Biochemist: The target is a flavodoxin domain-containing protein from Oscillospiraceae.

Target sequence: MTNIAVVYCSRYGSTKQYAQWLAEDLGADLYDVRRVYKEKLETYDTIVFGGGLYYGVIKGLSRLKRNYASIRESNLVVFAVGLTPPENKKLLDNVAQGNLSPAMRKKAGFFYLVGSTDYDKLGPFHKLFMKKYRGQEPAPLSRESLAPIEECVRSFEQEGPKEA

Starting binder: MSEKLKEEIKELFKELLKGTAGFVSGMFEQYGIESAEEKEEFMKKFLKNLAEEATELDDDYSKEEIKKYYEENEEEILKELEELLKELE

Here is the predicted structure of the unmutated complex.
């Protein structure tokens, strides 16, 4: 049995909901990235980090990256939660390239989930971006969309963390 | 502002710019922003907004510290974003 941590950055939204479901499904411990110390994260075989997209930045990931040396030996999965249709592969590549270091891209699983938004909390440039999607109803959050992440994590349990 | 703090905020901006370059490129396409002058004007407004909202993305530093760093380094930050946008093309 491997120790799994789900770490999230969210205050009010879809990312926290996805992280909660994921922790339940995986039997993982659940942490807010702002409240967990690197020494605690060092104890886990697998780290699953989730953050909402804000102007293409995965919220909270910079805090995890500052502690990367502490979790370098752990399996890593990163998921972003955003409002753009997941079929936009150029967007997903740009998000992965801009947010993950080359070392992280080589090792980590990267996934994208569709979220919902509190439109009133969007910054002005994000509101301009969302104008072209005006009139489209956001899909409800789907627990089933976590399946690829869960399959990725389960594959680590069969193999275990890679050793240096 | 200490030199150590300046270096930390400089690194924060580098990470933010890496993440936002794709968003900015998408906005150029969405709104037909093509000339160098229009792109520069958009980027200056965007970066000012990013500096004001950076604590939404990373709250290790105060809004005032981030804003002061931005105001003192606007031209270098803009040039760095321009370089990242070239890499996307």

Structural biologist: Every structure and binding effect here is computed rather than measured.

Biochemist: What do the binder mutations Glu15Met, Phe23Met, Lys45Asp and Glu56Phe do?

Structural biologist: They bring a large predicted loss, with no reliable pose. Removing Glu15's salt bridge to target Lys65, or Phe23's ring from among target Tyr55, Phe125 and Phe129, may be responsible.

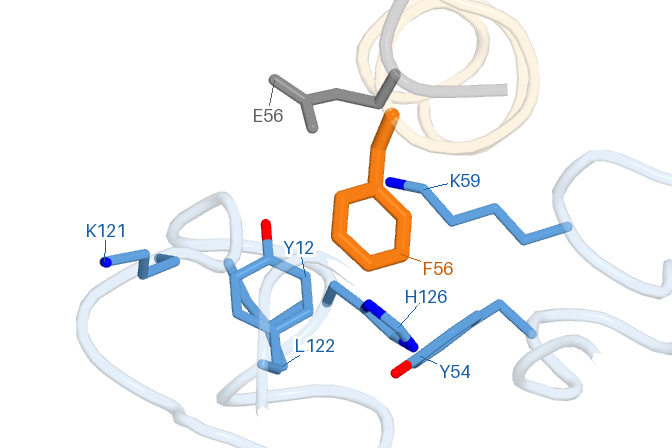
Glu56Phe near target Tyr54 and Lys59, with the old side chain gray, the new one orange and target residues blue. Dashes in these pictures mark polar contacts in a single prediction; the description keeps to bonds found in a majority of the models.

Biochemist: And Gly26Ser with Leu57Ile, from the starting design?

Structural biologist: That pair is predicted to bind better. Ser26 adds a light touch on target Leu91 and Phe129. Ile57 keeps leucine's packing against target Tyr54 and Val57, leaves Lys59 and gains a backbone hydrogen bond with target Gly60. Either could help, and both carry forward into the best design so far.

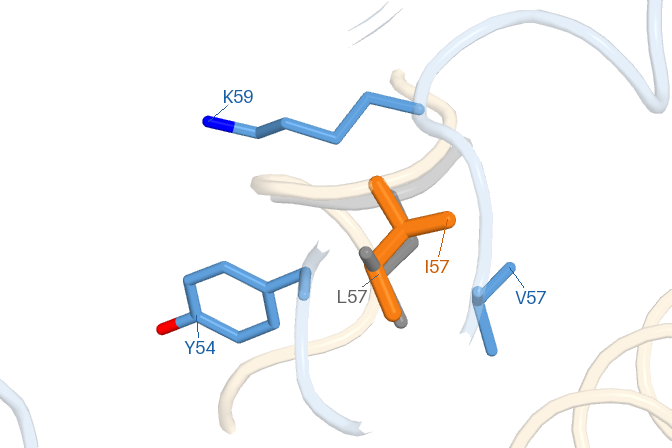
Leu57Ile beside target Tyr54, Val57 and Lys59.

Biochemist: From there, what about Phe23Glu, Met27Glu, Phe46Leu and Ile57Leu?

Structural biologist: The variant is predicted to bind far worse and cannot be placed confidently. Phe23, Met27 and Phe46 normally cover target Tyr55, Phe125, Leu128 and Phe129, a hydrophobic patch where burying charged glutamates is probably costly.

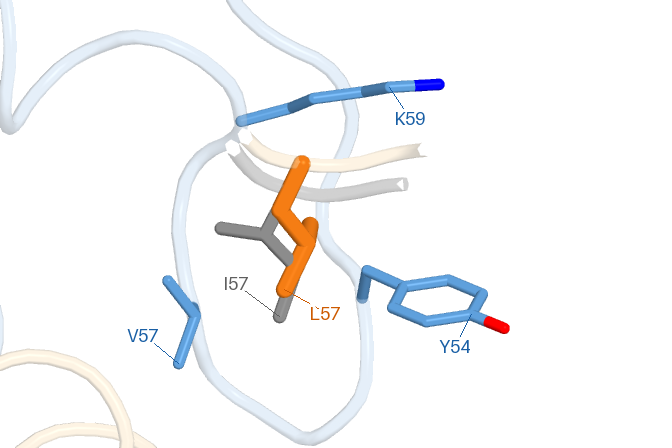
Ile57Leu beside target Tyr54, Val57 and Lys59.

Biochemist: How do Phe23Thr and Phe42Gly fare?

Structural biologist: They are predicted to diminish binding sharply. Thr23 gains a hydrogen bond to target Tyr55's backbone, but both positions lose target Phe125. The binder's Met27 packing on target Leu128 and Gln30's hydrogen bonds also disappear, suggesting that the whole patch loosens.

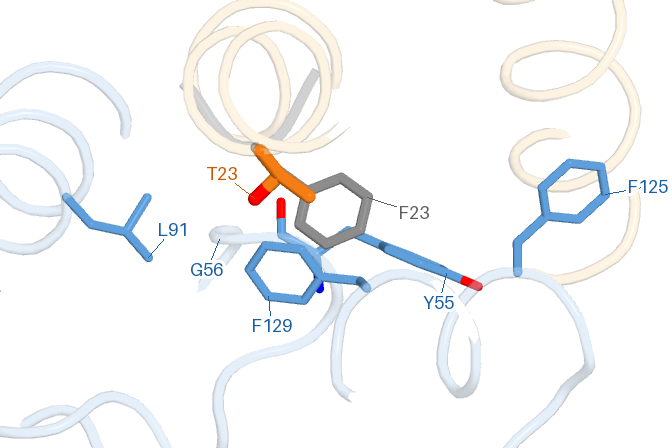
Phe23Thr among target Tyr55, Phe125 and Phe129.

Biochemist: What about Glu15Lys, Lys45Ile, Glu53Arg and Asp59Leu?

Structural biologist: This step is predicted to be strongly deleterious, leaving no dependable pose. It removes acids that pair with target Lys65, Arg11 and Arg34 and hydrogen-bond to target Tyr54 and Tyr55. The added positive charges may also repel this basic surface.

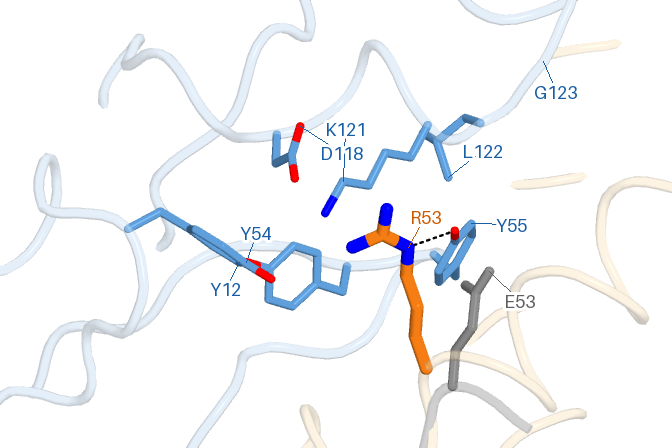
Glu53Arg near target Tyr54 and Tyr55.

Biochemist: And Leu12Ser with Tyr61Glu?

Structural biologist: The predicted loss is large, again without a trustworthy pose. Contacts don't explain it: Leu12 has no stable target partner, and Tyr61 only grazes target Arg66. Perhaps they support the binder's own fold.

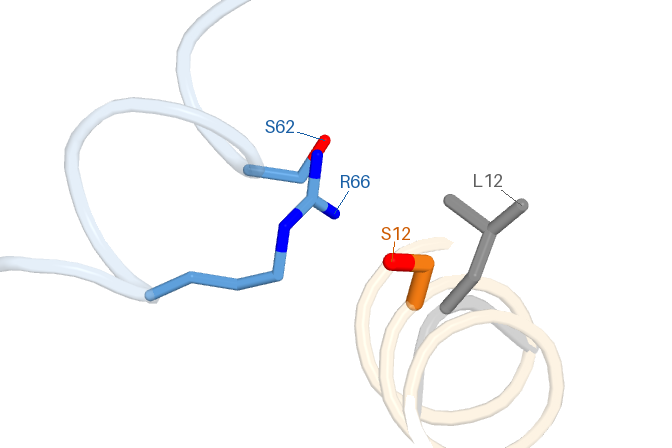
Leu12Ser, laid onto the earlier design's pose, with target Ser62 and Arg66.

Biochemist: What happens with Leu16Met and Thr20Tyr?

Structural biologist: They are predicted to bind worse. Met16 still meets target Val57, and Tyr20 reaches it as well as target Tyr55. However, the binder's Asn49 and Ile57 lose their hydrogen bonds, so the bulky ring may displace the second helix.

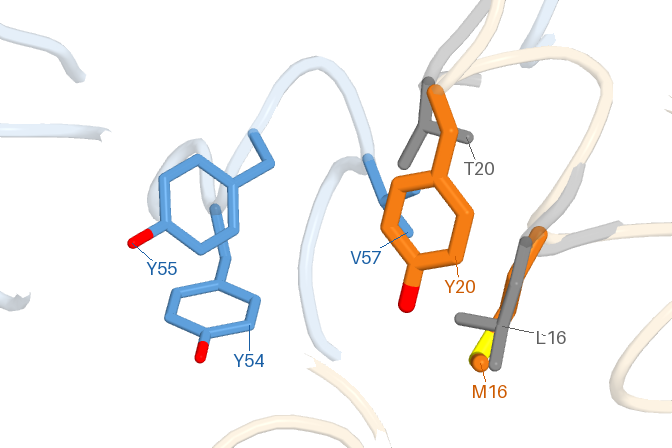
Thr20Tyr and Leu16Met near target Tyr54, Tyr55 and Val57.

Biochemist: Suppose Leu16Met comes with Glu56His instead?

Structural biologist: That is predicted to be neutral, so neither is kept. Met16 only brushes target Val57, while His56 lies against target Tyr54 as glutamate does. This points toward Tyr20 as the previous step's problem.

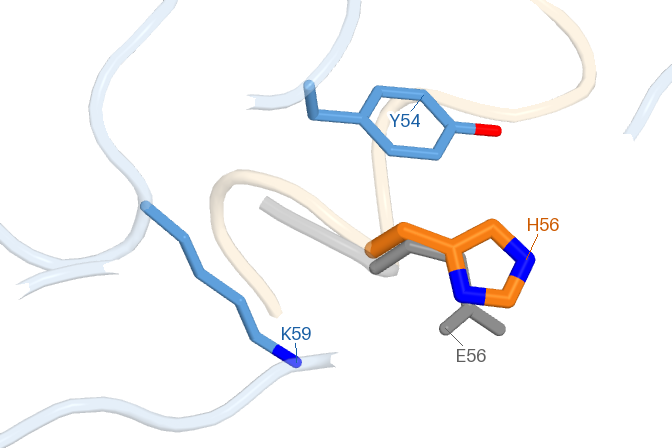
Glu56His beside target Tyr54 and Lys59.

Biochemist: How about Phe23Val, Ser26Thr, Tyr31Trp and Leu88Tyr?

Structural biologist: Predicted binding is about the same, and none carries forward. Val23 leaves the aromatic patch for target Gly56 and Leu91, and Trp31 shifts from target Leu128 to Phe129 and Lys132. Thr26 and Tyr88 gain hydrogen bonds to target Asn94 and Gly98, respectively. These new contacts may offset the missing ring.

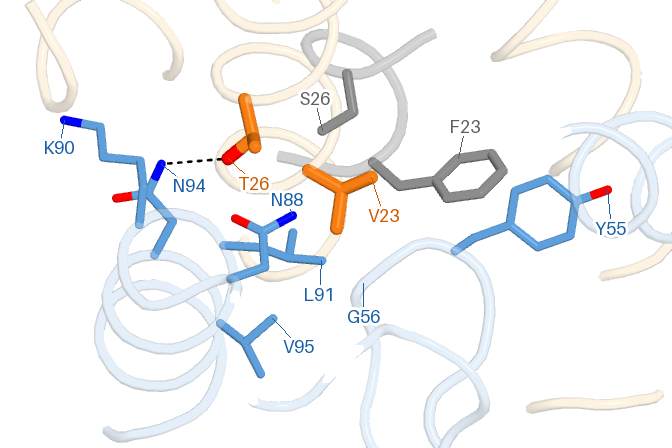
Phe23Val and Ser26Thr near target Gly56, Leu91 and Asn94.

Biochemist: And Glu15Ala, Lys45Leu, Glu56Trp and Leu88Met?

Structural biologist: Together they are predicted to diminish binding. Ala15 cannot form the salt bridge to target Lys65, the likeliest cause, since Trp56 still rests on target Tyr54 and the other two remain marginal.

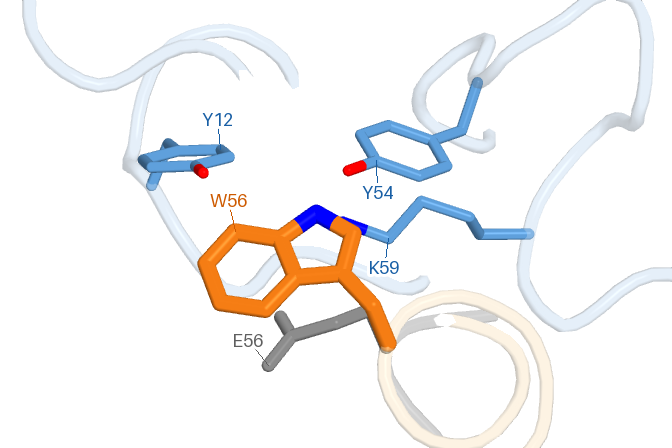
Glu56Trp near target Tyr12, Tyr54 and Lys59.

Biochemist: What do Asn49Ser and Glu53Asp do?

Structural biologist: They are predicted to be neutral and are set aside. Both shorter side chains lose hydrogen bonds to target Tyr55, which therefore seem dispensable while Ser49 still meets target Phe125 and Asp53 holds target Tyr54.

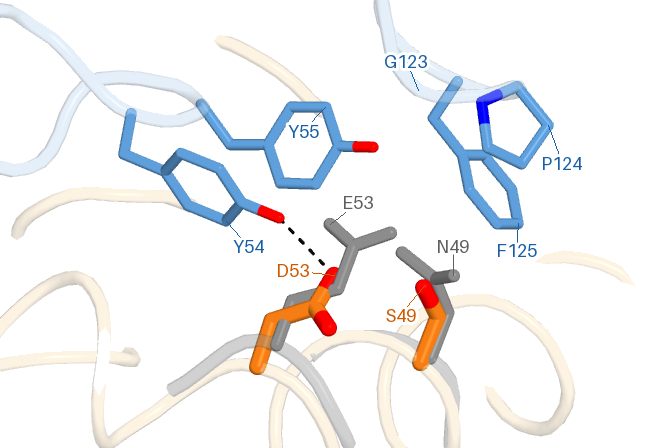
Glu53Asp and Asn49Ser near target Tyr54, Tyr55 and Phe125.

Biochemist: And Gly19Val with Asp60Glu?

Structural biologist: That variant is predicted to bind much worse. Gly19 lies close to target Tyr55, Gly56, Val57, Gly98 and Asn99. Valine there presses on Val57 and Gly98, possibly as a wedge, and binder Lys18 loses its contact. Glu60 also drops the salt bridge to target Arg63, keeping only Arg66.

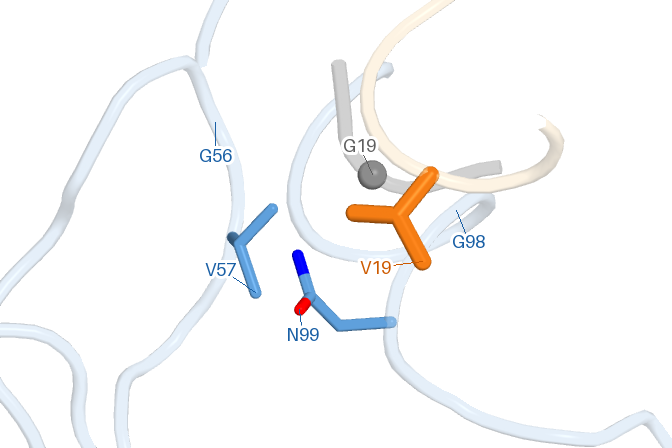
Gly19Val among target Gly56, Val57, Gly98 and Asn99.

Biochemist: What about Glu15Asp, Gln30Asn, Asp58Asn and Tyr61Pro?

Structural biologist: They give a large predicted loss. Positions 15 and 58 lose salt bridges to target Lys65 and Arg66, and the shorter Asn30 misses the backbone of target Leu128 and Phe129. Pro61 might also distort the binder's loop, but no single cause is isolated.

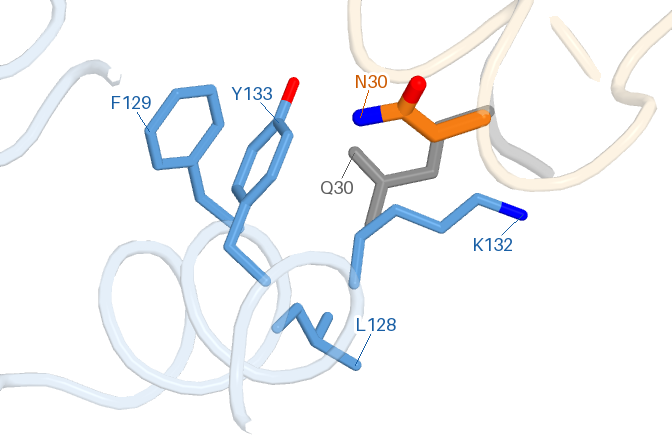
Gln30Asn near target Leu128, Phe129 and Lys132.

Biochemist: How do Thr20Ser and Asp60Ser fare?

Structural biologist: They are predicted to boost binding and join the best design so far. Ser20 eases off target Tyr55, while Ser60 replaces salt bridges to target Arg63 and Arg66 with hydrogen bonds. These contacts don't readily explain the gain.

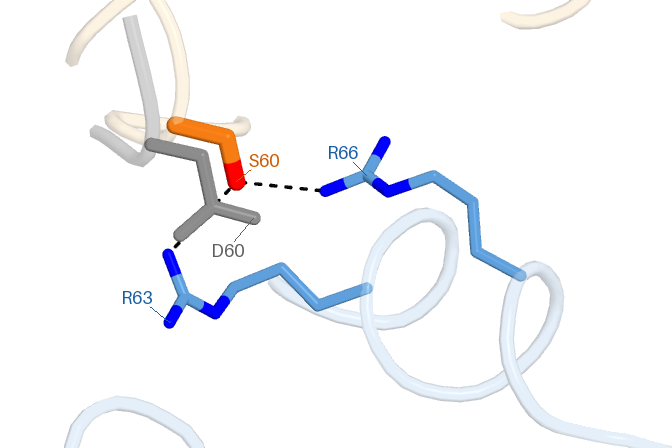
Asp60Ser beside target Arg63 and Arg66.

Biochemist: On that design, what about Glu15Asp, Lys18Glu, Met27Leu and Asn49Thr?

Structural biologist: This step is predicted to be beneficial, and all four stay. Here Asp15 keeps the bridge to target Lys65 and adds Ser62. Thr49 trades a hydrogen bond to target Tyr55 for packing on Pro124. Glu18 still meets target Gly98, and Leu27 still covers target Leu128 and Phe129. Added negative charge may suit this surface, though no mutation earns the credit alone.

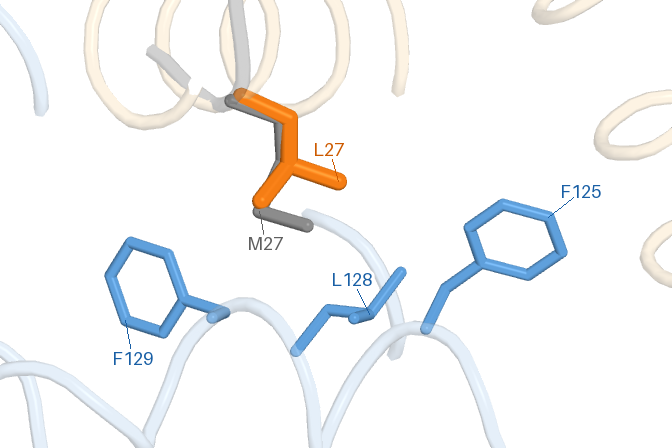
Met27Leu near target Phe125, Leu128 and Phe129.

Biochemist: And Tyr31Ile with Thr49Lys?

Structural biologist: Predicted binding is essentially unchanged, so neither is adopted. Ile31 stays against target Leu128 without tyrosine's hydrogen bond, and Lys49 keeps target Phe125 but loses Pro124. New packing elsewhere on target Tyr55 and Phe129 may compensate.

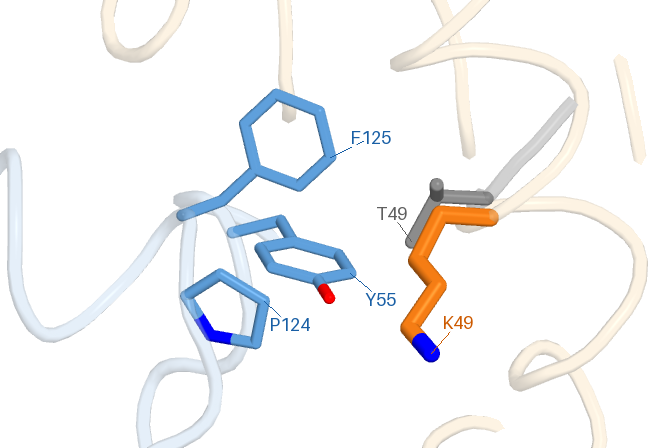
Thr49Lys near target Tyr55, Pro124 and Phe125.

Biochemist: Which design is best overall?

Structural biologist: The one carrying Glu15Asp, Lys18Glu, Thr20Ser, Gly26Ser, Met27Leu, Asn49Thr, Leu57Ile and Asp60Ser. It is predicted to bind far better than the start, with a confidently modelled interface.

Final binder: MSEKLKEEIKELFKDLLEGSAGFVSSLFEQYGIESAEEKEEFMKKFLKTLAEEATEIDDSYSKEEIKKYYEENEEEILKELEELLKELE

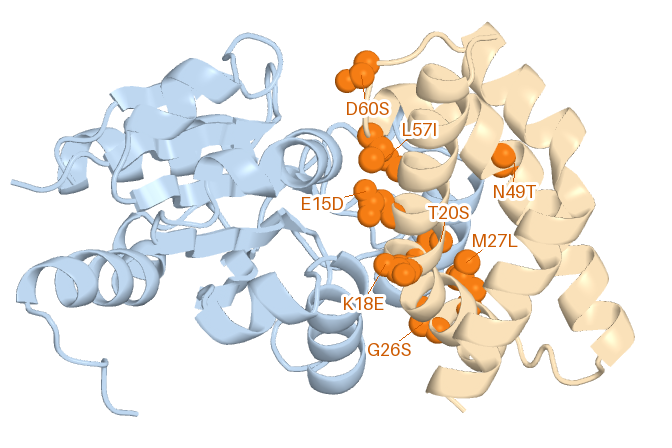
The final complex, with the target pale blue, the binder pale orange and side chains that differ from the start as orange spheres.

Biochemist: So what does this target want from a binder?

Structural biologist: The predictions favor hydrophobic cover for target Tyr55, Phe125, Leu128 and Phe129, supplied by binder Phe23, Leu27, Phe42 and Phe46. Beside them, Gln30 is long enough to hydrogen-bond to the target backbone. Binder Ile57 and an acid at 53 hold target Tyr54. Acids at binder positions 15, 58 and 59 pair with target Lys65, Arg66, Arg63 and Arg34, while serine suffices at 60. Binder positions 31, 49 and 56 appear more tolerant.

Because the mutations come in groups, the cautions are inferences: avoid bulk at binder positions 19 and 20, charges in the hydrophobic patch, stripping away the acids, and replacing possible fold supports such as Leu12. Giving up Phe23 looks tolerable only with new contacts elsewhere.